Biochemist: The target is replication initiator protein A from Enterobacterales, possibly just one domain. Its site combines a largely hydrophobic helical face with neighboring loops and strands.

The target sequence is: RESANWAFKTLYERSGSGGSFKKFCFFLRGIIKADDLPEYALCEEAGKDGPLLVMRHRNSSSEPLGGS

The starting nanobody is: QVQLVESGGGVVQTGDSLMLSCTVSGHTSSVRVLGWFRQTPRKQREFVAAIIVVLDAAIYGNSVKGRFTVSRDNAKNMVYLRMNSLKPEDTAVYFCAVITEYVRTVRAPEQYNYWGQGTQVTVSS

Predicted structure:
């Protein structure tokens, strides 16, 4: 099953770090809560160095695995 | 400050395809979200599609899923909206817009800081 994990901190740094990390996390969590990317199911998981974005590719199944 | 200019609008027939373009210029490194909205004569701006820059991933409005594709060419600072299987209800002024702040939602037009002037798309039945 195709998936990718990204630490929130890593994504923040890729975004150019032009605002507070706290505001970036609110931004990212809004996207995760909406969970309406056509190709990827999104969720947040706890990671060793802070929260992770988990992106699971929807194409391999007609319904995402795991909770809603 | 960011400037946006749309192009590619026109009059087409039901079932046709059309591609809109948006040139994004100015302080483009601050752009977090690249979105498309449309507005009909009945006044409400409707969310069409957006690209979440940090994820390089697209979100679509329910009425256009499966028919429209949003993409970008970062080297050219261009955003595209490919519209397939057009219907008369897709008739609207289409706006390119961007968010330069971290916001909680990307579907609400009030979250977008900069807007283009719009390009008319008319789909004849």
């Amino acid at each position: 099953r195709e998936s990718a994990n990204w630490a929130f901190k890593t994504l923040y740094e890729r975004s150019g770090s032009g605002g507070s990390f706290k505001k970036f996390c609110f931004f990212l969590r809004g996207i995760i809560k909406a969970d309406d990317l056509p190709e990827y199911a999104l969720c947040e998981e706890a990671g060793k160095d802070g929260p992770l974005l988990v992106m699971r590719h929807r194409n391999s199944s007609s319904e995402p695995l795991g909770g809603s | 400050q960011v400037q946006l200019v749309e192009s590619g609008g026109g009059v087409v027939q039901t079932g046709d395809s059309l591609m809109l373009s948006c040139t994004v210029s100015g302080h483009t490194s601050s752009v977090r979200v690249l979105g498309w909205f449309r507005q009909t004569p009945r006044k409400q701006r409707e969310f069409v599609a957006a690209i979440i820059v940090v994820l390089d991933a697209a979100i679509y409005g329910n009425s256009v899923k499966g028919r429209f594709t949003v993409s970008r060419d970062n080297a050219k600072n261009m955003v595209y909206l490919r519209m397939n299987s057009l219907k008369p209800e897709d008739t609207a002024v289409y706006f390119c817009a961007v968010i330069t702040e971290y916001v909680r939602t990307v579907r609400a037009p009030e979250q977008y800081n900069y807007w283009g002037q719009g390009t008319q798309v008319t789909v004849s039945s």

Structural biologist: The structures are modeled, so every effect on binding is a prediction. Numbering runs sequentially along each chain. Mutations are always in the nanobody, and the parent is the best design so far.

Biochemist: Take T100V/Y102W, in CDR3. T100 has no steady contact, while Y102 lies against target G19, K23, F24 and F27.

Structural biologist: This mutant is predicted to bind more tightly and becomes the parent. W102 trades target G19 for S15 and hydrogen-bonds to the G18 backbone. V100 makes no steady contact, so the larger ring probably helps, though the mutations aren't separated.

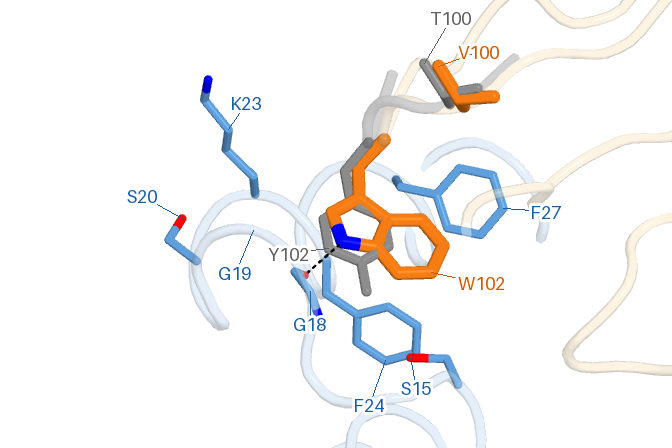
T100V/Y102W near target G18, F24 and F27, with old side chains gray, new ones orange and target residues blue. Here and below, any dashes link polar atoms that lie close in one sampled model; the text counts only contacts that most of the models share.

Biochemist: What about L55R/V106I? L55 in CDR2 touches target L28, and V106 in CDR3 grazes I31.

Structural biologist: It is far less likely to bind, by the model, and has no reliable placement. Arginine may bring an unwelcome charge into hydrophobic surroundings.

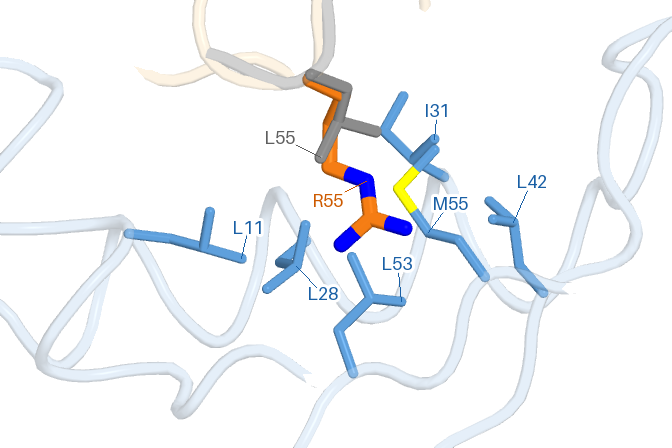
L55R overlaid on the parent's pose, near target L11, L28 and L53.

Biochemist: And I59D/R107H? I59 in CDR2 rests on target D36 and L37, and R107 in CDR3 salt-bridges D36.

Structural biologist: That is expected to reduce affinity sharply. H107 touches target D36 without the salt bridge, and D59 keeps only L37. Removing a positive charge and adding a negative one near an aspartate plausibly explains it.

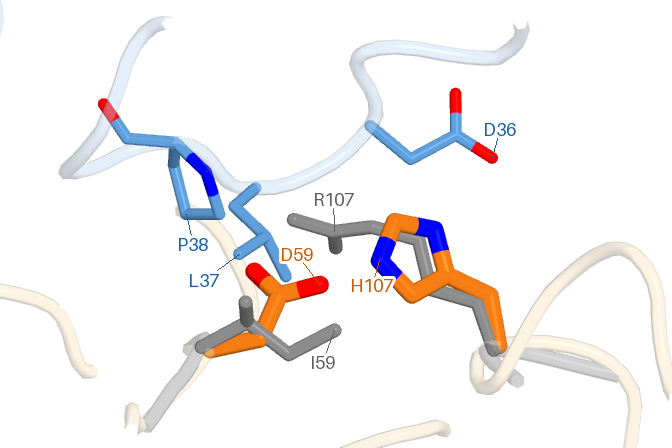
I59D/R107H near target D36 and L37, with the parent overlaid on the mutant's pose.

Biochemist: In T28I/A57S, T28 in CDR1 lacks a steady contact, and A57 in CDR2 touches target L37.

Structural biologist: The pair is expected to enhance affinity and is carried forward. S57 still touches target L37, and I28 has no steady partner. Nanobody V33, I52 and L55 regain hydrophobic contacts while R104 loses a hydrogen bond, but the cause of the gain is unclear.

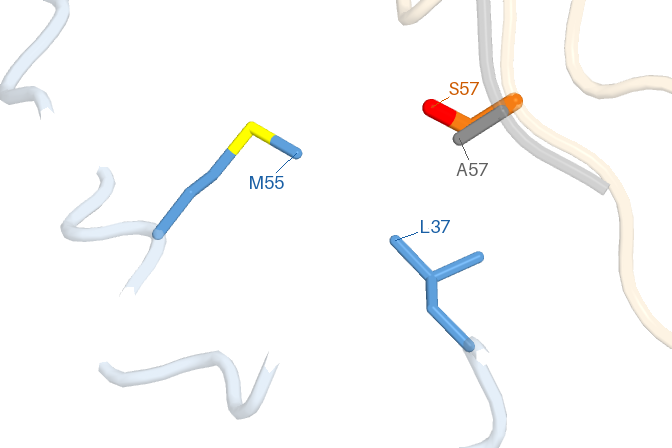
A57S beside target L37 and M55.

Biochemist: How does I52M/R104M fare? I52 in CDR2 meets target F27 and I31. R104 in CDR3 lies on F26, near the target's like-charged K33.

Structural biologist: It is predicted to bind much more weakly. Both methionines keep those packing partners, so contacts explain little. Removing the charge isn't enough in this pairing.

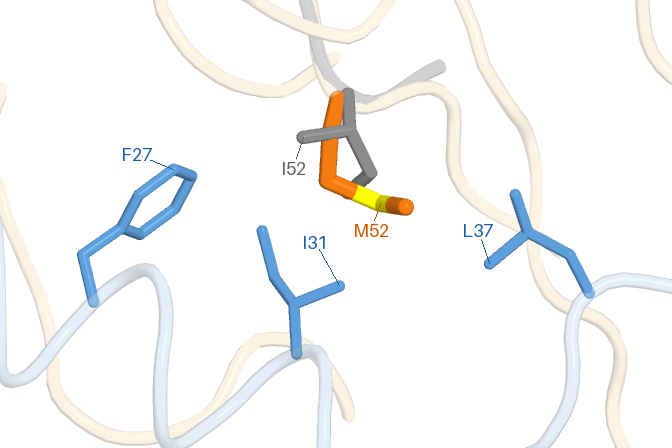
I52M beside target F27 and I31.

Biochemist: Consider I59N/W102Y. I59 covers target D36 and L37, while W102 spans S15, K23, F24 and F27 and bonds to G18.

Structural biologist: By the model, binding is much less likely, with no dependable pose. The starting design docks with tyrosine, which casts suspicion on polar N59 beside the target's leucine.

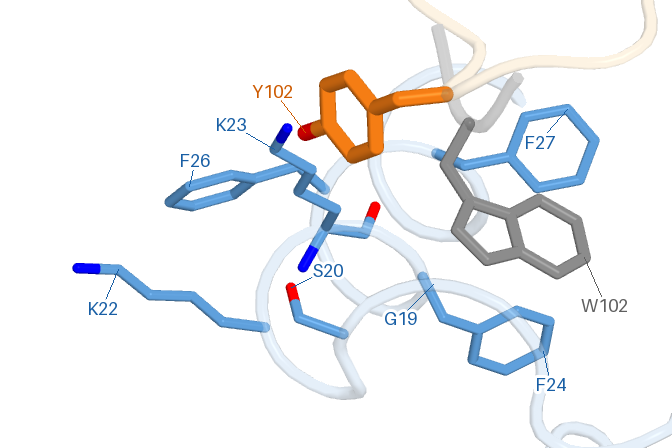
W102Y overlaid on the parent's pose, near target K23, F24 and F27.

Biochemist: W102M/V103L replaces that same tryptophan, plus V103, which only brushes target F27. What happens?

Structural biologist: The mutant is predicted to bind far more weakly, and its position is uncertain. Methionine probably cannot replace a broad ring against the target's phenylalanines, though L103 may contribute.

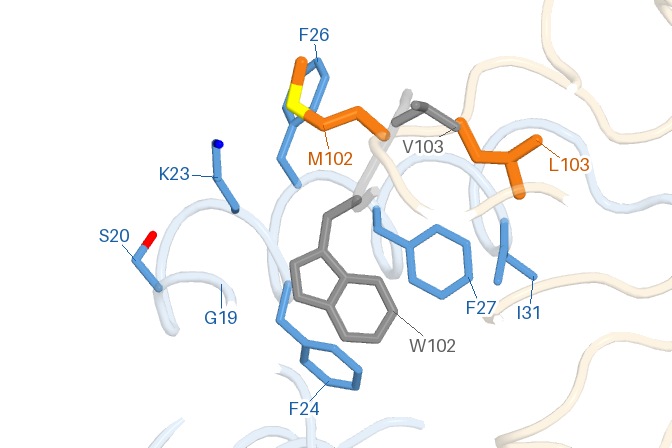
W102M/V103L near target K23, F24 and F27.

Biochemist: What of I59L/R107A, changing the residue on target D36 and L37 and the salt bridge to D36?

Structural biologist: It is expected to reduce affinity. L59 keeps both contacts, while A107 has no steady one, so the missing salt bridge is the likelier cause.

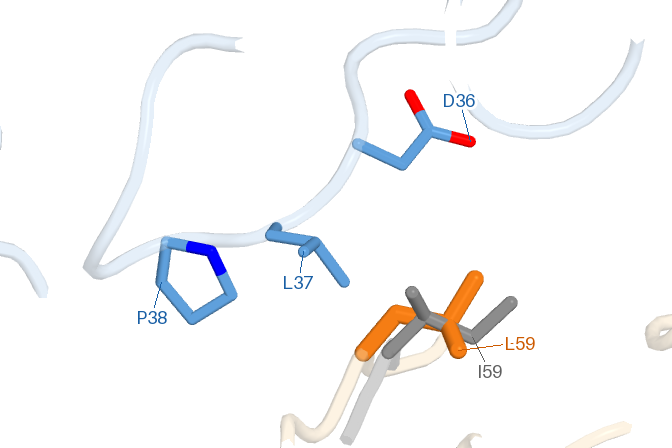
I59L beside target D36, L37 and P38.

Biochemist: And V103P/R104A? V103 skims target F27, and R104 rests on F26 near K33.

Structural biologist: Predicted affinity is about unchanged, so the parent stays. P103 settles against target F27, and A104 hardly reaches F26. The long arginine seems dispensable.

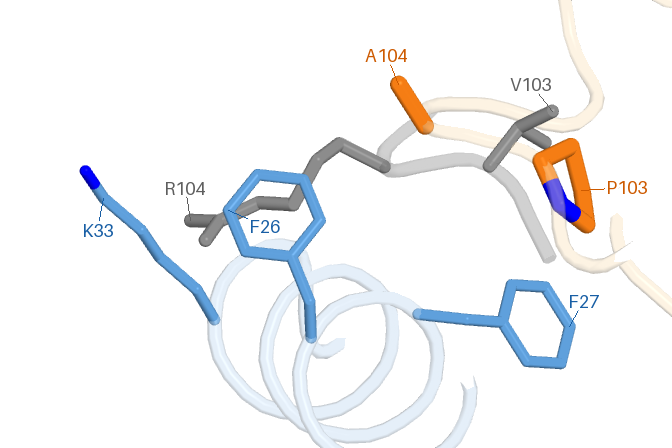
V103P/R104A near target F26, F27 and K33.

Biochemist: With I59P/V106G, I59 starts on target D36 and L37, and V106 just reaches F27.

Structural biologist: This one is much less likely to bind, by the model. The pose shifts, P59 keeps only target L37, and G106 has no steady contact. Nanobody V33, I52 and V54 lose phenylalanine contacts, perhaps because proline and glycine alter the backbone.

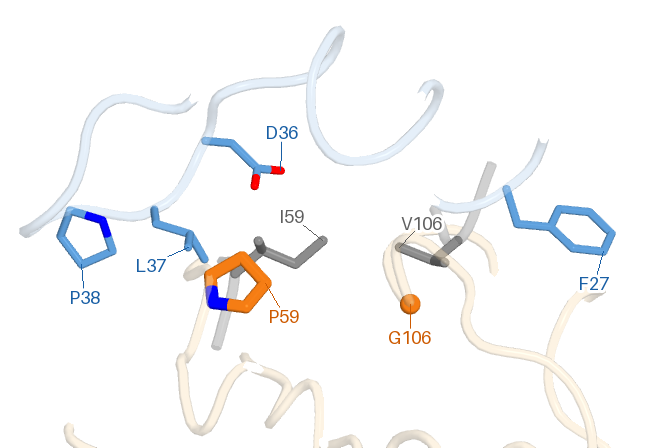
I59P/V106G near target F27, D36 and L37.

Biochemist: How about R104G/V106T? R104 is on target F26 near K33, and V106 is at the edge of F27.

Structural biologist: Tighter binding is predicted, making this the parent. G104 grazes target F26 and G30, and T106 grazes F27. Shedding bulk and repulsion from K33 may help, although threonine's share is unknown.

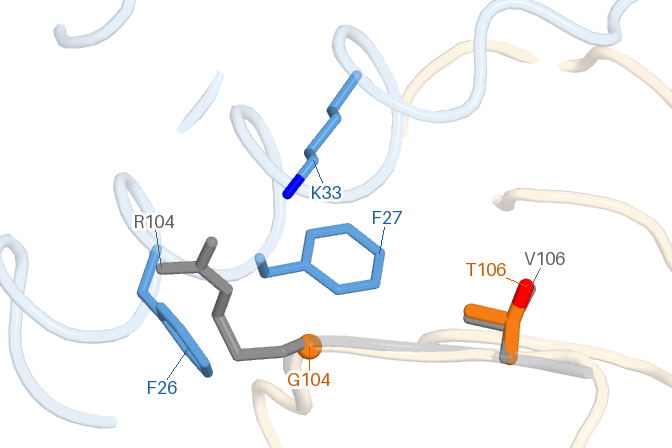
R104G/V106T near target F26, F27 and K33.

Biochemist: In R32P/R107T, R32 in CDR1 lightly touches target G18, G19 and F27, and R107 pairs with D36.

Structural biologist: I'd expect it to reduce affinity greatly. The nanobody shifts, and P32 meets target F27 while nanobody V33 and I52 leave it. T107 scarcely touches D36, so losing the charge pair probably matters.

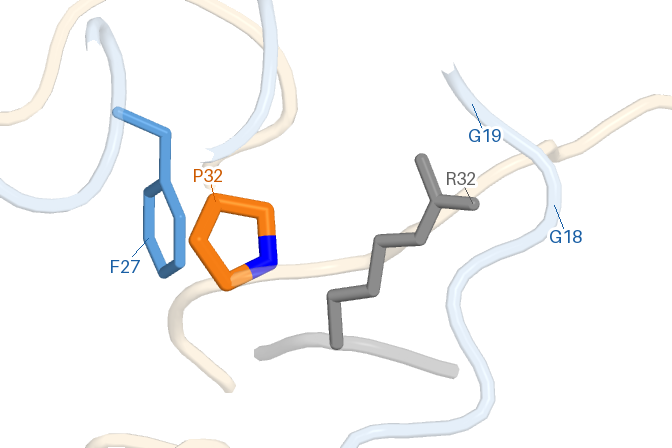
R32P near target G18, G19 and F27.

Biochemist: What about V103L/R107N? V103 brushes target F26 and F27, and R107 holds D36.

Structural biologist: The model makes binding far less likely and gives no trustworthy pose. Asparagine cannot form the salt bridge, but L103 also appears in an earlier unplaced mutant, so either could be responsible.

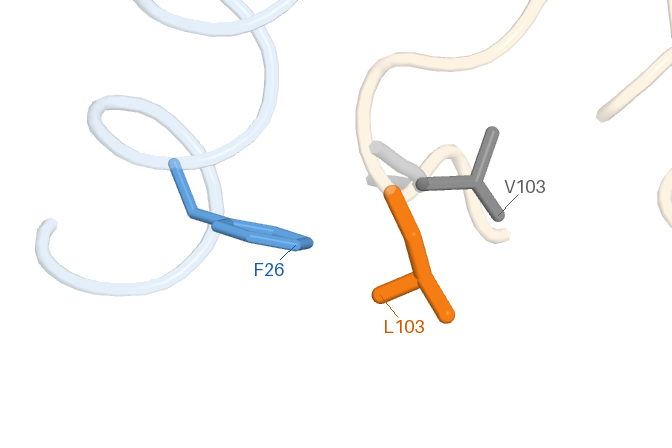
V103L overlaid on the parent's pose, near target F26.

Biochemist: And I52L/G104I? I52 sits on target F27 and I31, and G104 skims F26 and G30.

Structural biologist: Much weaker binding is predicted. I104 contacts target F26, F27 and G30, but nanobody L52 and V33 lose F27. The added bulk may disturb packing, or leucine may fit poorly.

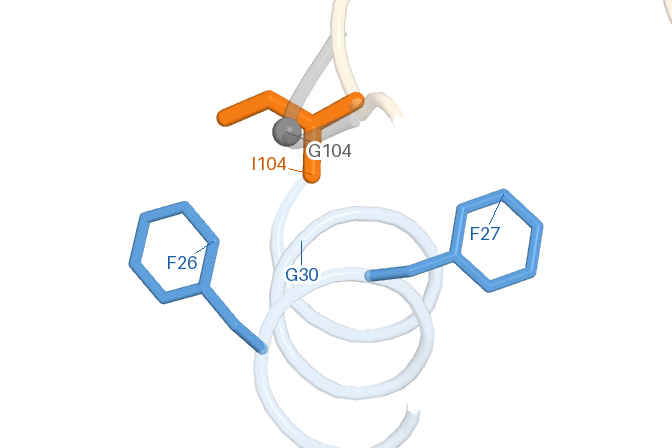
G104I against target F26, F27 and G30.

Biochemist: R32H/V103W changes two light contacts, R32 with target G18, G19 and F27, and V103 with F26 and F27. The result?

Structural biologist: It is expected to reduce affinity substantially. H32 meets target S15 and S17, and W103 meets K23. Nanobody W102 loses its hydrogen bond to G18, suggesting that the new rings unsettle it.

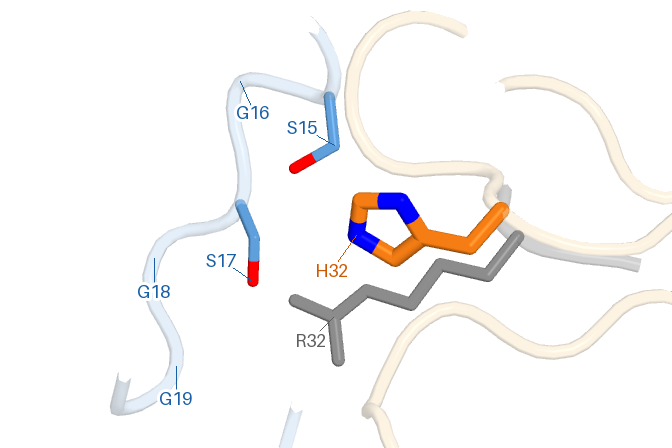
R32H near target S15, S17 and G18.

Biochemist: Take V33T/S57N. V33 in CDR1 touches target F27, and S57 touches L37.

Structural biologist: It is predicted to bind about as tightly, and the parent remains. T33 loses target F27, nanobody V54 picks it up, and N57 adds target Y40 to L37. These shifts may offset one another.

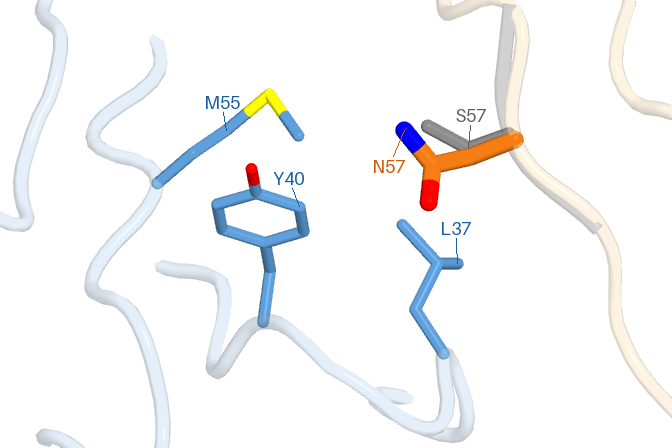
S57N beside target L37 and Y40.

Biochemist: And G104W/T106W? G104 barely reaches target F26 and G30, and T106 barely reaches F27.

Structural biologist: It is far less likely to bind, by the model. W104 lies on target F27 and G30, and W106 on I31, while nanobody V33 loses F27. Two large rings probably crowd this helix.

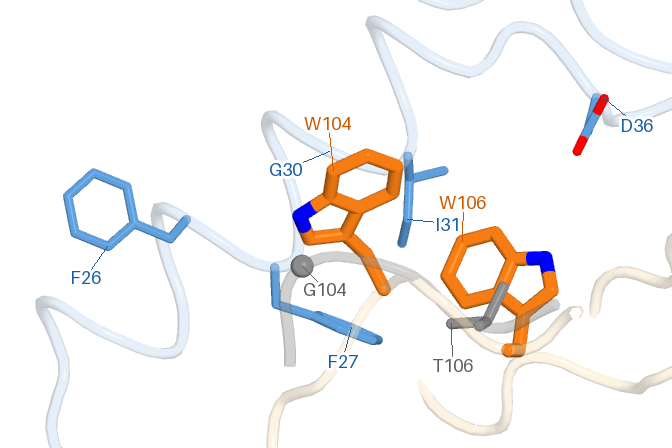
G104W/T106W near target F27, G30 and I31.

Biochemist: What about I59G/W102H? I59 covers target D36 and L37, and W102 spans S15, K23, F24 and F27 and bonds to G18.

Structural biologist: The prediction is much weaker binding, without a credible pose. Both mutations remove hydrophobic surface, probably leaving both ends of the site poorly covered.

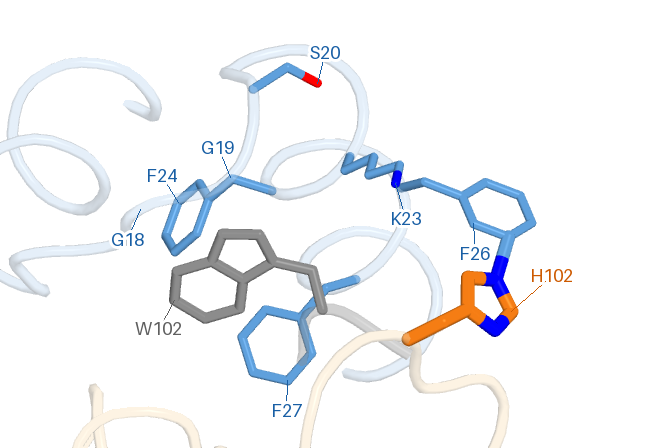
W102H near target G18, F24 and F27.

Biochemist: Which design comes out best?

Structural biologist: The one carrying T28I/A57S/T100V/Y102W/R104G/V106T. It is predicted to bind much more tightly than the start, with a confidently modeled interface.

Its sequence is: QVQLVESGGGVVQTGDSLMLSCTVSGHISSVRVLGWFRQTPRKQREFVAAIIVVLDSAIYGNSVKGRFTVSRDNAKNMVYLRMNSLKPEDTAVYFCAVIVEWVGTTRAPEQYNYWGQGTQVTVSS

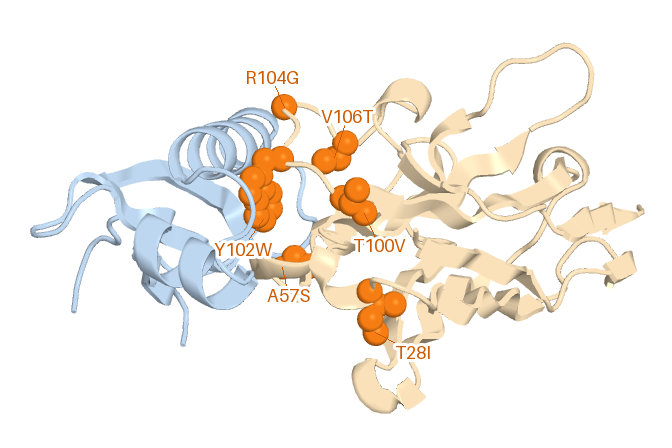
The final complex, with the target pale blue, the nanobody pale orange and mutated side chains as orange spheres.

Biochemist: So what does this target want from a binder?

Structural biologist: The predictions favor tryptophan at nanobody position 102, covering target F24 and F27 and hydrogen-bonding to the G18 backbone, and arginine at 107, paired with target D36. They favor hydrophobic CDR2 side chains: I52 on target F27 and I31, V54 on L11 and F24, L55 on L11 and L53, and I59 on L37. Framework Y60 rests on target P38.

Nanobody position 104 seems best kept small, while 57 accepts modest polar residues. The predictions discourage charge at 55, polar residues, glycine or proline at 59, bulk at 103, 104 and 106, and losing the salt bridge. Because the mutations come in pairs, each single-position preference is an inference.